# Nanobody design against a DUF3253 protein

The target is a DUF3253 domain-containing protein from Aquiflexum gelatinilyticum, or possibly one domain of it.

Target sequence: MANFPDSENPNILTLAIMEMCRVRKGEEFRPEDVVKWLFPESWEYFVEDVHAAMDDLQKKGKIEVLENGEPVCSEGFANADLRIRSKS

Starting nanobody: QVQLQESGGGLVQAGDSLRLSCTTSGSISSSDPMGWFRQAPGEEREFGASITSSGITNYADSVKGRFTISRDNAKNTVYLQMNSLKAEDTAVYYCAARRLLRSGSSGFADYWGQGTQVTVSS

Predicted structure:
């Protein structure tokens, strides 16, 4: 079953990132802000998951990932402080 | 075994109200965060509203002020009260939960209901 980015049930964090893009109206935010927003009591358990969702969205061309205000490939998790912005 | 069952969808006119219910069974508990998502025809599924175990709520901008999420933990039920419905609210509405499977092992499980159709005629 090779096609399951298009599966019946999408990743909740992908949907949450896209909603934060709408809420922030082009302002950048951290991937951690998404899980702090939805799961404020347990967000630390989902940090790796939200980074994976961010990578998937960037690969699909749905979002921009930034470091120090410049677009980057999000595969650089070892780099500091990644930010997300909606594509215009 | 986890089961999410939505109910309360239907056909209404613009300006009407509806209340959706999502009843859980199995391992989903009052400790699990829950939410409502929707998918309009030809669109991707999008976030609608969420509620934590302690009652903290969040809403999509498109529904803020019109929709209210609540939970009754004694009944294992989460509600979505939808007021001032608009044609653009037409969608299949899905209930979902995220359960953290275990401390100390990787993983979570996302559970989804089958969806309930809401159709708002103009």
């Amino acid at each position: 079953m090779a096609n399951f980015p298009d599966s019946e049930n999408p990743n909740i964090l992908t949907l949450a990132i896209m909603e934060m893009c709408r809420v922030r109206k082009g302002e950048e935010f951290r991937p951690e802000d998404v899980v702090k927003w939805l799961f404020p009591e347990s967000w630390e358990y989902f940090v790796e998951d939200v980074h994976a969702a961010m990578d998937d969205l960037q690969k699909k061309g749905k979002i921009e990932v930034l470091e120090n205000g410049e677009p980057v490939c999000s595969e650089g998790f070892a780099n500091a402080d990644l930010r997300i912005r909606s594509k215009s | 075994q986890v089961q999410l069952q939505e109910s309360g969808g239907g056909l209404v006119q613009a300006g009407d109200s509806l209340r959706l219910s999502c009843t859980t069974s199995g391992s989903i508990s009052s400790s699990d965060p829950m939410g409502w998502f929707r998918q309009a025809p030809g669109e991707e599924r999008e976030f609608g509203a969420s509620i934590t175990s302690s009652g903290i709520t969040n809403y999509a901008d498109s529904v803020k002020g019109r929709f209210t999420i609540s939970r009754d933990n004694a009944k294992n039920t989460v509600y979505l009260q939808m007021n001032s419905l608009k044609a653009e609210d037409t969608a299949v509405y899905y209930c979902a939960a995220r359960r953290l499977l275990r401390s100390g092992s990787s993983g979570f499980a996302d559970y989804w209901g089958q969806g309930t159709q809401v159709t708002v005629s103009s």

The site spans target helices, including Ile12, Leu13, Leu15, Glu19, Trp37, Tyr45, Phe46 and Asp49, and loops, including Asn9 to Asn11, Phe39 to Glu41 and Lys62. Numbering runs sequentially along each chain, without an antibody scheme.

All structures and outcomes here are predictions, and binding has not been measured. Every change is made to the nanobody, with the starting design as the first lead.

## Candidate 1

Lysine goes in place of Pro33, isoleucine of Ser54, leucine of Thr57 and tryptophan of Arg98. The modelled interface deteriorates sharply.

In the lead, Pro33 rests on target Phe39, Ser54 hydrogen-bonds to target Glu41, and Arg98 lies against target Leu13, Phe39 and Phe46. Thr57 has no steady partner. The candidate has no reliable pose, so the cause is unresolved, and the starting design stays.

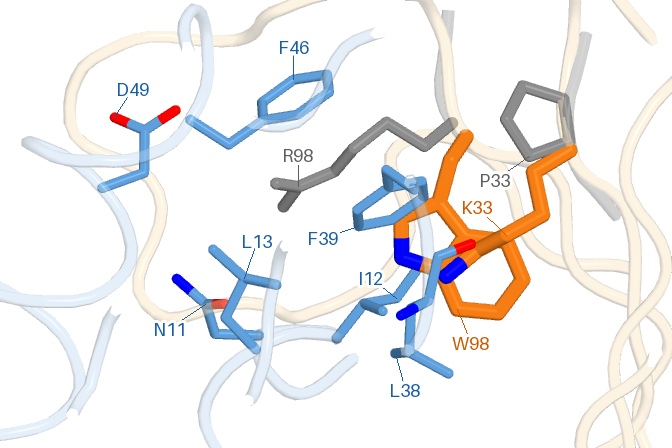
Tryptophan in place of Arg98 and lysine in place of Pro33, overlaid on the earlier pose near target Phe39 and Phe46, with old side chains gray, new ones orange and target residues blue. These views use one predicted model apiece and draw its polar contacts as dashes; the text follows the consensus of the predictions, so the two can differ.

## Candidate 2

Glycine replaces both Asp32 and Ala96, with lysine in place of Arg98 and glutamate in place of Asp110. The modelled interface improves.

In CDR3, Lys98 keeps arginine's hydrophobic neighbors and adds a salt bridge to target Asp49. Glu110 still touches target Ile12, now hydrogen-bonds to its backbone and reaches Asn11, though it sits near the like-charged Asp49. Position 32 remains free, and 96 still grazes target Ile12. Hydrogen bonds from nanobody Asn58 and Asp61 are lost.

The salt bridge is a plausible contributor, but no change is isolated. All four carry forward into the current lead.

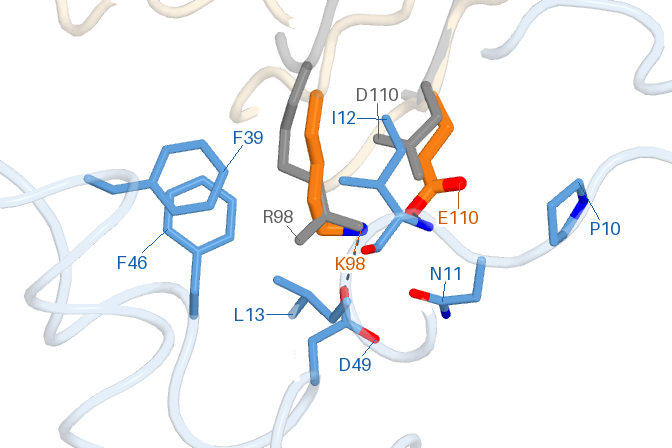
Lysine in place of Arg98 and glutamate in place of Asp110, with target Ile12, Phe46 and Asp49.

## Candidate 3

With methionine in place of Leu101 and histidine in place of Tyr111, the modelled interface deteriorates.

Neither position holds a steady target contact before or after. Packing on target Pro40 shifts from nanobody Thr52 to Ile56, but the contacts offer no clear explanation. Both changes are dropped.

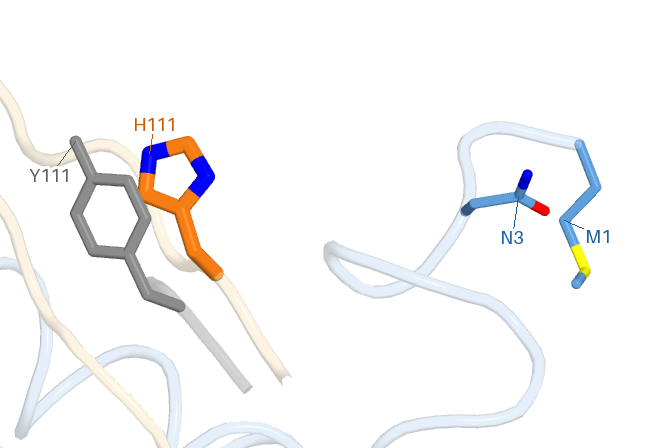
Histidine in place of Tyr111, with target Met1 and Asn3.

## Candidate 4

Threonine goes in place of Ser50 and phenylalanine in place of Tyr111. The modelled interface is essentially unchanged.

Despite its extra methyl group, Thr50 only brushes target Leu38, as serine does, and position 111 stays unengaged. Nanobody Phe47 gains packing while Thr52 and Lys98 lose some, perhaps an even trade. The current lead stands.

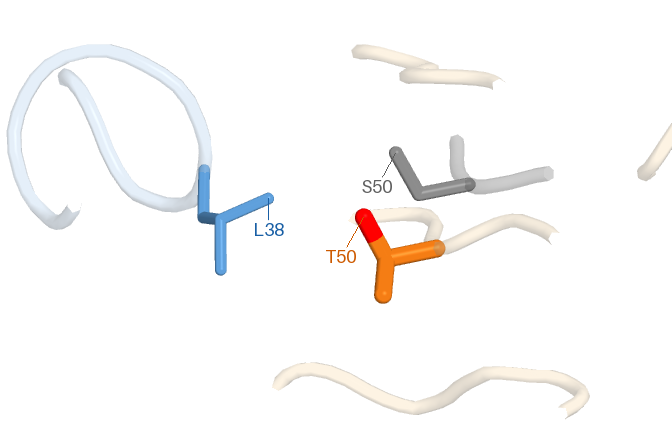
Threonine in place of Ser50, beside target Leu38.

## Candidate 5

Asparagine in place of Ser54 and isoleucine in place of Lys98 make the modelled interface deteriorate severely.

No dependable pose emerges. In the current lead, Ser54 only skims target Glu41, whereas Lys98 combines hydrophobic packing with its salt bridge. Isoleucine cannot supply that charge, although the change at 54 may also matter. Neither is kept.

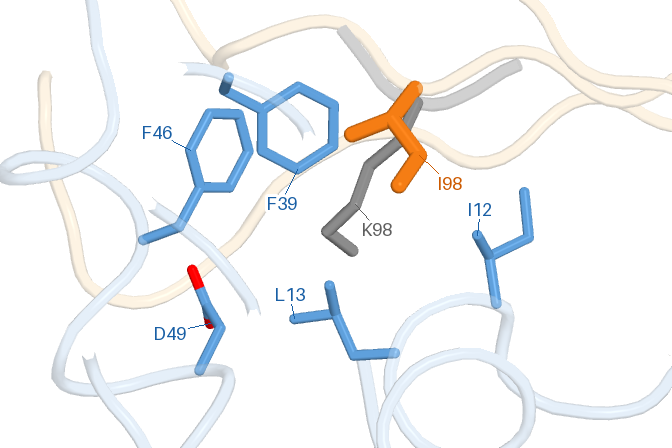
Isoleucine in place of Lys98, with target Leu13, Phe39, Phe46 and Asp49.

## Candidate 6

This candidate has aspartate in place of Gly96 and glutamate in place of Phe108. Its modelled interface deteriorates greatly.

Gly96 sits at the edge of target Ile12, and Phe108 covers target Tyr45, Phe46 and Asp49. New negative charges probably suit neither the hydrophobic surface nor Asp49, but the pose is too uncertain to confirm this. The current lead remains.

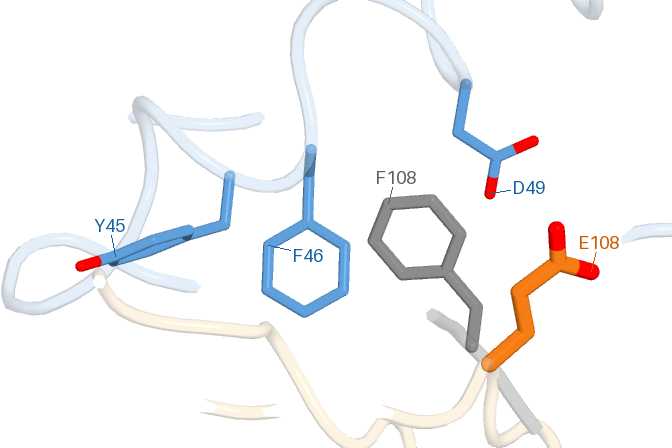
Glutamate in place of Phe108, overlaid on the earlier pose beside target Tyr45, Phe46 and Asp49.

## Candidate 7

Glutamate goes in place of Lys98 and aspartate in place of Glu110. The modelled interface deteriorates markedly.

Glu98 retains packing only on target Phe46 and brings a like charge near Asp49, where lysine forms a salt bridge. Nanobody Leu100 also loses target Tyr45 and Phe46. Asp110 preserves the hydrogen bond to the target Ile12 backbone and adds one to Asn11, so charge reversal at 98 is the likelier cause. The pair is discarded.

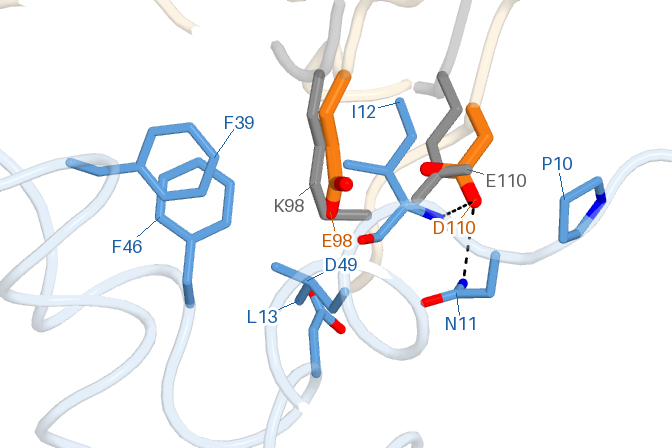
Glutamate in place of Lys98 and aspartate in place of Glu110, with target Asn11, Ile12, Phe46 and Asp49.

## Candidate 8

Proline replaces Gly96, Lys98 and Glu110, with arginine in place of Leu101. A steep deterioration of the modelled interface follows.

The nanobody cannot be placed with confidence. Proline can reproduce neither Lys98's salt bridge nor Glu110's side-chain chemistry, and its rigid ring may distort CDR3. Leu101 has no steady contact to lose. Nothing carries forward.

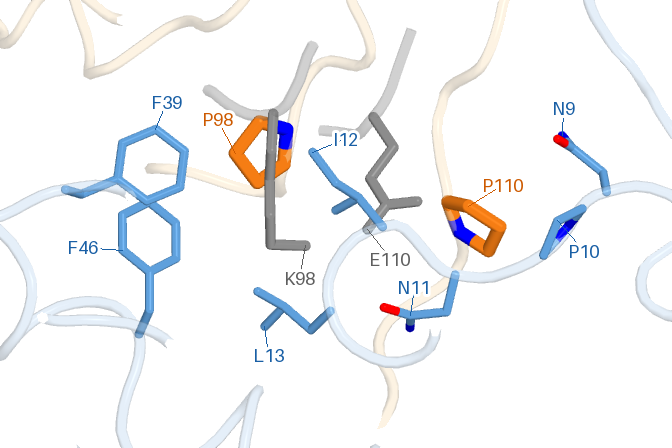
Proline in place of Lys98 and Glu110, with target Ile12, Leu13, Phe39 and Phe46.

## Candidate 9

With isoleucine in place of Ser54 and arginine in place of Lys98, the modelled interface deteriorates heavily.

No trustworthy pose results. Arginine keeps the positive charge and packs at this position in the starting design, so it is an incomplete explanation. Suspicion also falls on Ile54, which puts a hydrophobic group near target Glu41 and appears in candidate 1 too. The current lead holds.

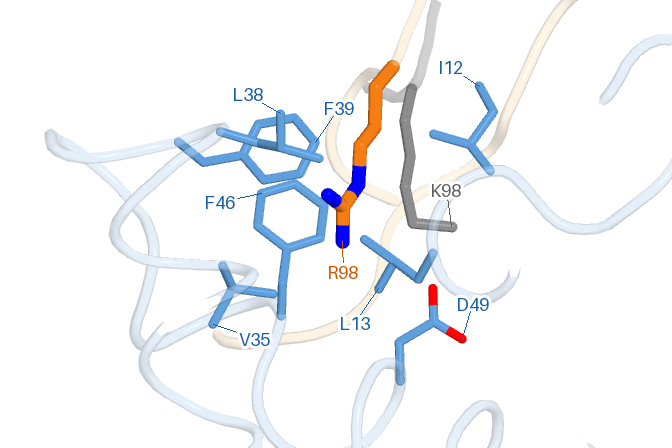
Arginine in place of Lys98, overlaid on the earlier pose among target Leu13, Phe39, Phe46 and Asp49.

## Candidate 10

In CDR2, aspartate goes in place of Thr52 and glycine in place of Ser53. The modelled interface deteriorates.

Thr52 packs against target Pro40; Asp52 instead touches Phe39 and hydrogen-bonds to the Glu41 backbone. Gly53 loses serine's faint contact with target Glu41, and nanobody Leu100 leaves target Phe46. The new hydrogen bond may not repay placing a carboxylate beside an acidic residue. Both changes are set aside.

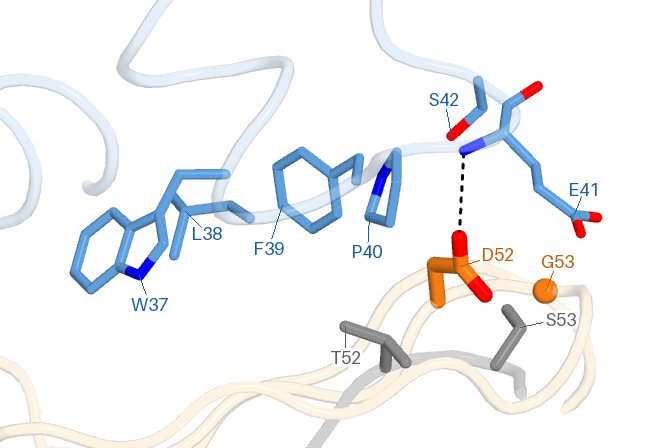
Aspartate in place of Thr52 and glycine in place of Ser53, with target Phe39, Pro40 and Glu41.

## Candidate 11

Aspartate replaces Thr52 and Asn58, with alanine in place of Gly96 and phenylalanine in place of Tyr111. Here the modelled interface deteriorates drastically.

In the current lead, Asn58 packs against and hydrogen-bonds to target Trp37. Ala96 and Phe111 each occur in earlier designs with a defined pose, which this candidate lacks, so the added CDR2 acids are the stronger suspects. The lead is retained.

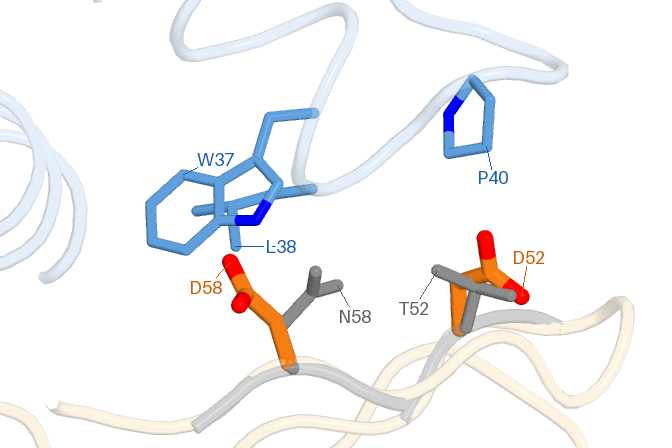
Aspartate in place of Thr52 and Asn58, overlaid on the earlier pose near target Trp37, Leu38 and Pro40.

## Candidate 12

Leucine goes in place of Ser50, isoleucine of Leu100, valine of Phe108 and methionine of Tyr111. The modelled interface holds about level.

Leu50 reaches target Phe39, and nanobody Phe47 gains packing. Meanwhile Ile100 gives up leucine's contacts with target Tyr45 and Phe46, Val108 keeps only Phe46, and Met111 stays unengaged. Gains may offset losses, and a large ring at 108 appears dispensable in this combination. The current lead stays.

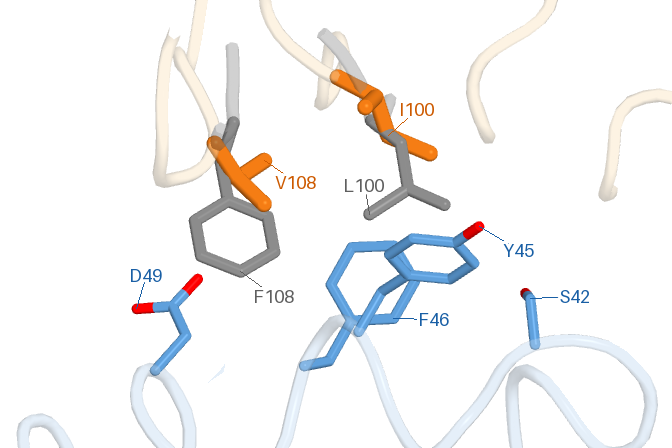
Valine in place of Phe108 and isoleucine in place of Leu100, with target Tyr45, Phe46 and Asp49.

## Candidate 13

The changes are lysine in place of Leu100, glycine of Leu101, glutamine of Glu110 and methionine of Tyr111. The modelled interface deteriorates substantially.

Lys100 loses target Tyr45 and Phe46, and Gly101 merely grazes Tyr45. Gln110 still hydrogen-bonds to target backbone, Met111 has no partner, and nanobody Arg45 loses its bond to target Asn9. Candidate 12 tolerates losing Leu100's packing, so that loss alone seems insufficient. None of these changes is adopted.

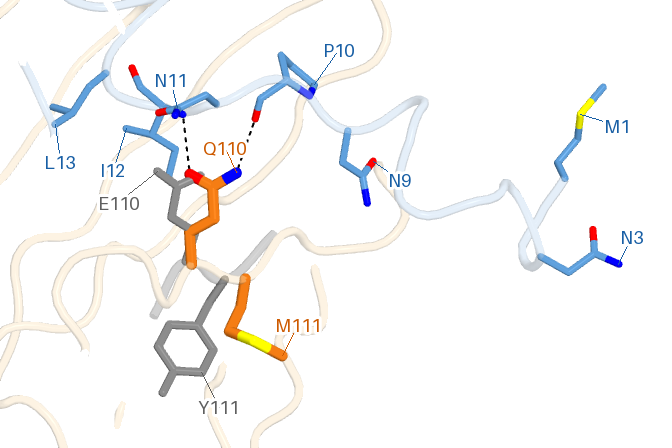
Glutamine in place of Glu110 and methionine in place of Tyr111, with target Met1, Asn3, Pro10 and Ile12.

## Candidate 14

Asparagine in place of Ser54 comes with glutamine in place of Tyr111. The modelled interface deteriorates by a wide margin.

Asn54 skims target Glu41 much as serine does, and Gln111 remains free. Nanobody Lys98 loses some packing on target Asp49, but the contacts do not account for so large a decline. The current lead continues.

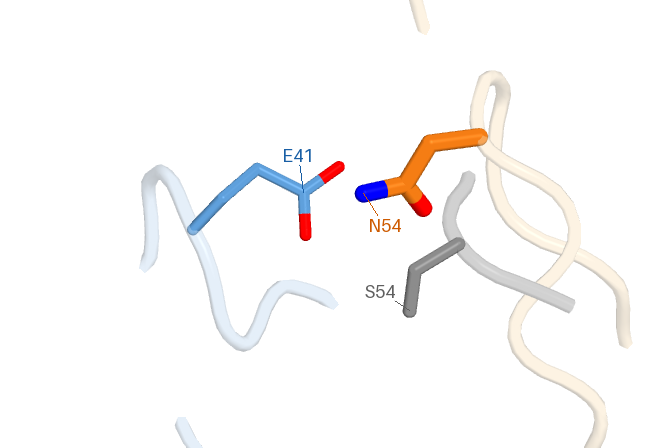
Asparagine in place of Ser54, beside target Glu41.

## Candidate 15

With glycine in place of Ala97 and tryptophan in place of Tyr111, the modelled interface deteriorates.

Position 97 brushes target Ile12 either way, and the larger ring at 111 finds no steady partner. An indirect effect on CDR3 shape is possible, though the contacts leave this open. Neither change is retained.

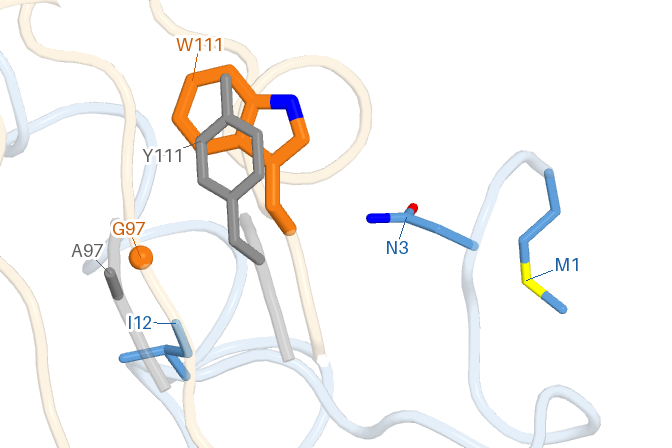
Glycine in place of Ala97 and tryptophan in place of Tyr111, with target Met1, Asn3 and Ile12.

## Candidate 16

Glycine goes in place of Phe108 and aspartate in place of Glu110. The modelled interface improves.

Gly108 trades the ring's packing on target Tyr45, Phe46 and Asp49 for a hydrogen bond from its own backbone to Asp49. The shorter Asp110 keeps its packing and backbone hydrogen bond at target Ile12, and no longer sits close to Asp49. Nanobody Phe37 loses target Ile12. A closer backbone approach and less repulsion could both help, but their shares are unknown. Both changes carry forward.

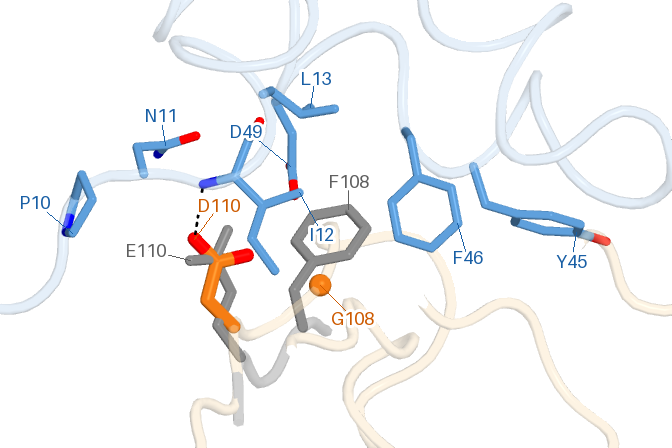
Glycine in place of Phe108 and aspartate in place of Glu110, with target Ile12, Tyr45, Phe46 and Asp49.

## What the predictions favor

Candidate 16 is the best design overall, with a confidently modelled interface that improves greatly on the start. It carries Gly32, Gly96, Lys98 and Gly108, while position 110 returns to aspartate.

Final nanobody: QVQLQESGGGLVQAGDSLRLSCTTSGSISSSGPMGWFRQAPGEEREFGASITSSGITNYADSVKGRFTISRDNAKNTVYLQMNSLKAEDTAVYYCGAKRLLRSGSSGGADYWGQGTQVTVSS

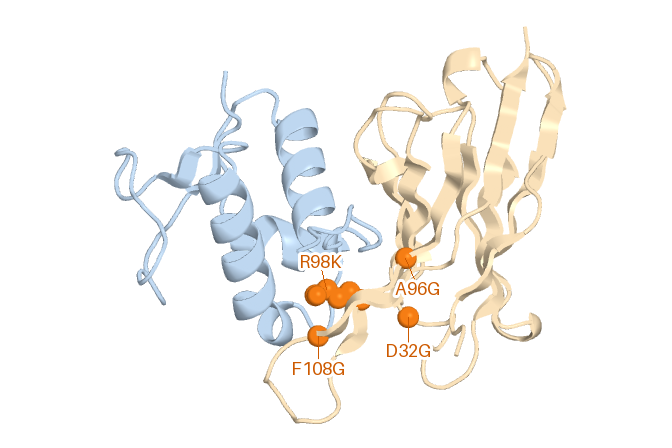
The final complex, with the target pale blue, the nanobody pale orange and side chains that differ from the start as orange spheres.

The predictions favor a CDR3 arranged around target Asp49. Lysine at 98 offers a hydrocarbon stem to target Leu13, Phe39 and Phe46 and a charged tip to Asp49. Glycine at 108 bonds through its backbone, alongside a short aspartate at 110 that engages target Ile12. Leucine at 100 covers target Tyr45 and Phe46.

The framework supplies much of the rest, though it is never varied. Nanobody Phe37, Arg45 and Trp112 cover the target surface from Asn9 to Leu15, Phe47 meets target Glu19 and Trp37, and Glu44 pairs with target Lys62. In the other loops, nanobody Pro33, Thr52 and Asn58 pack on target Phe39, Pro40 and Trp37, respectively.

The predictions disfavor acids at 52, 58, 96, 98 or 108, multiple prolines in CDR3, and larger residues at 54, while replacing Tyr111 never accompanies a gain. Each of these warnings rests on combined changes, so it applies more firmly to the combination than to any single residue.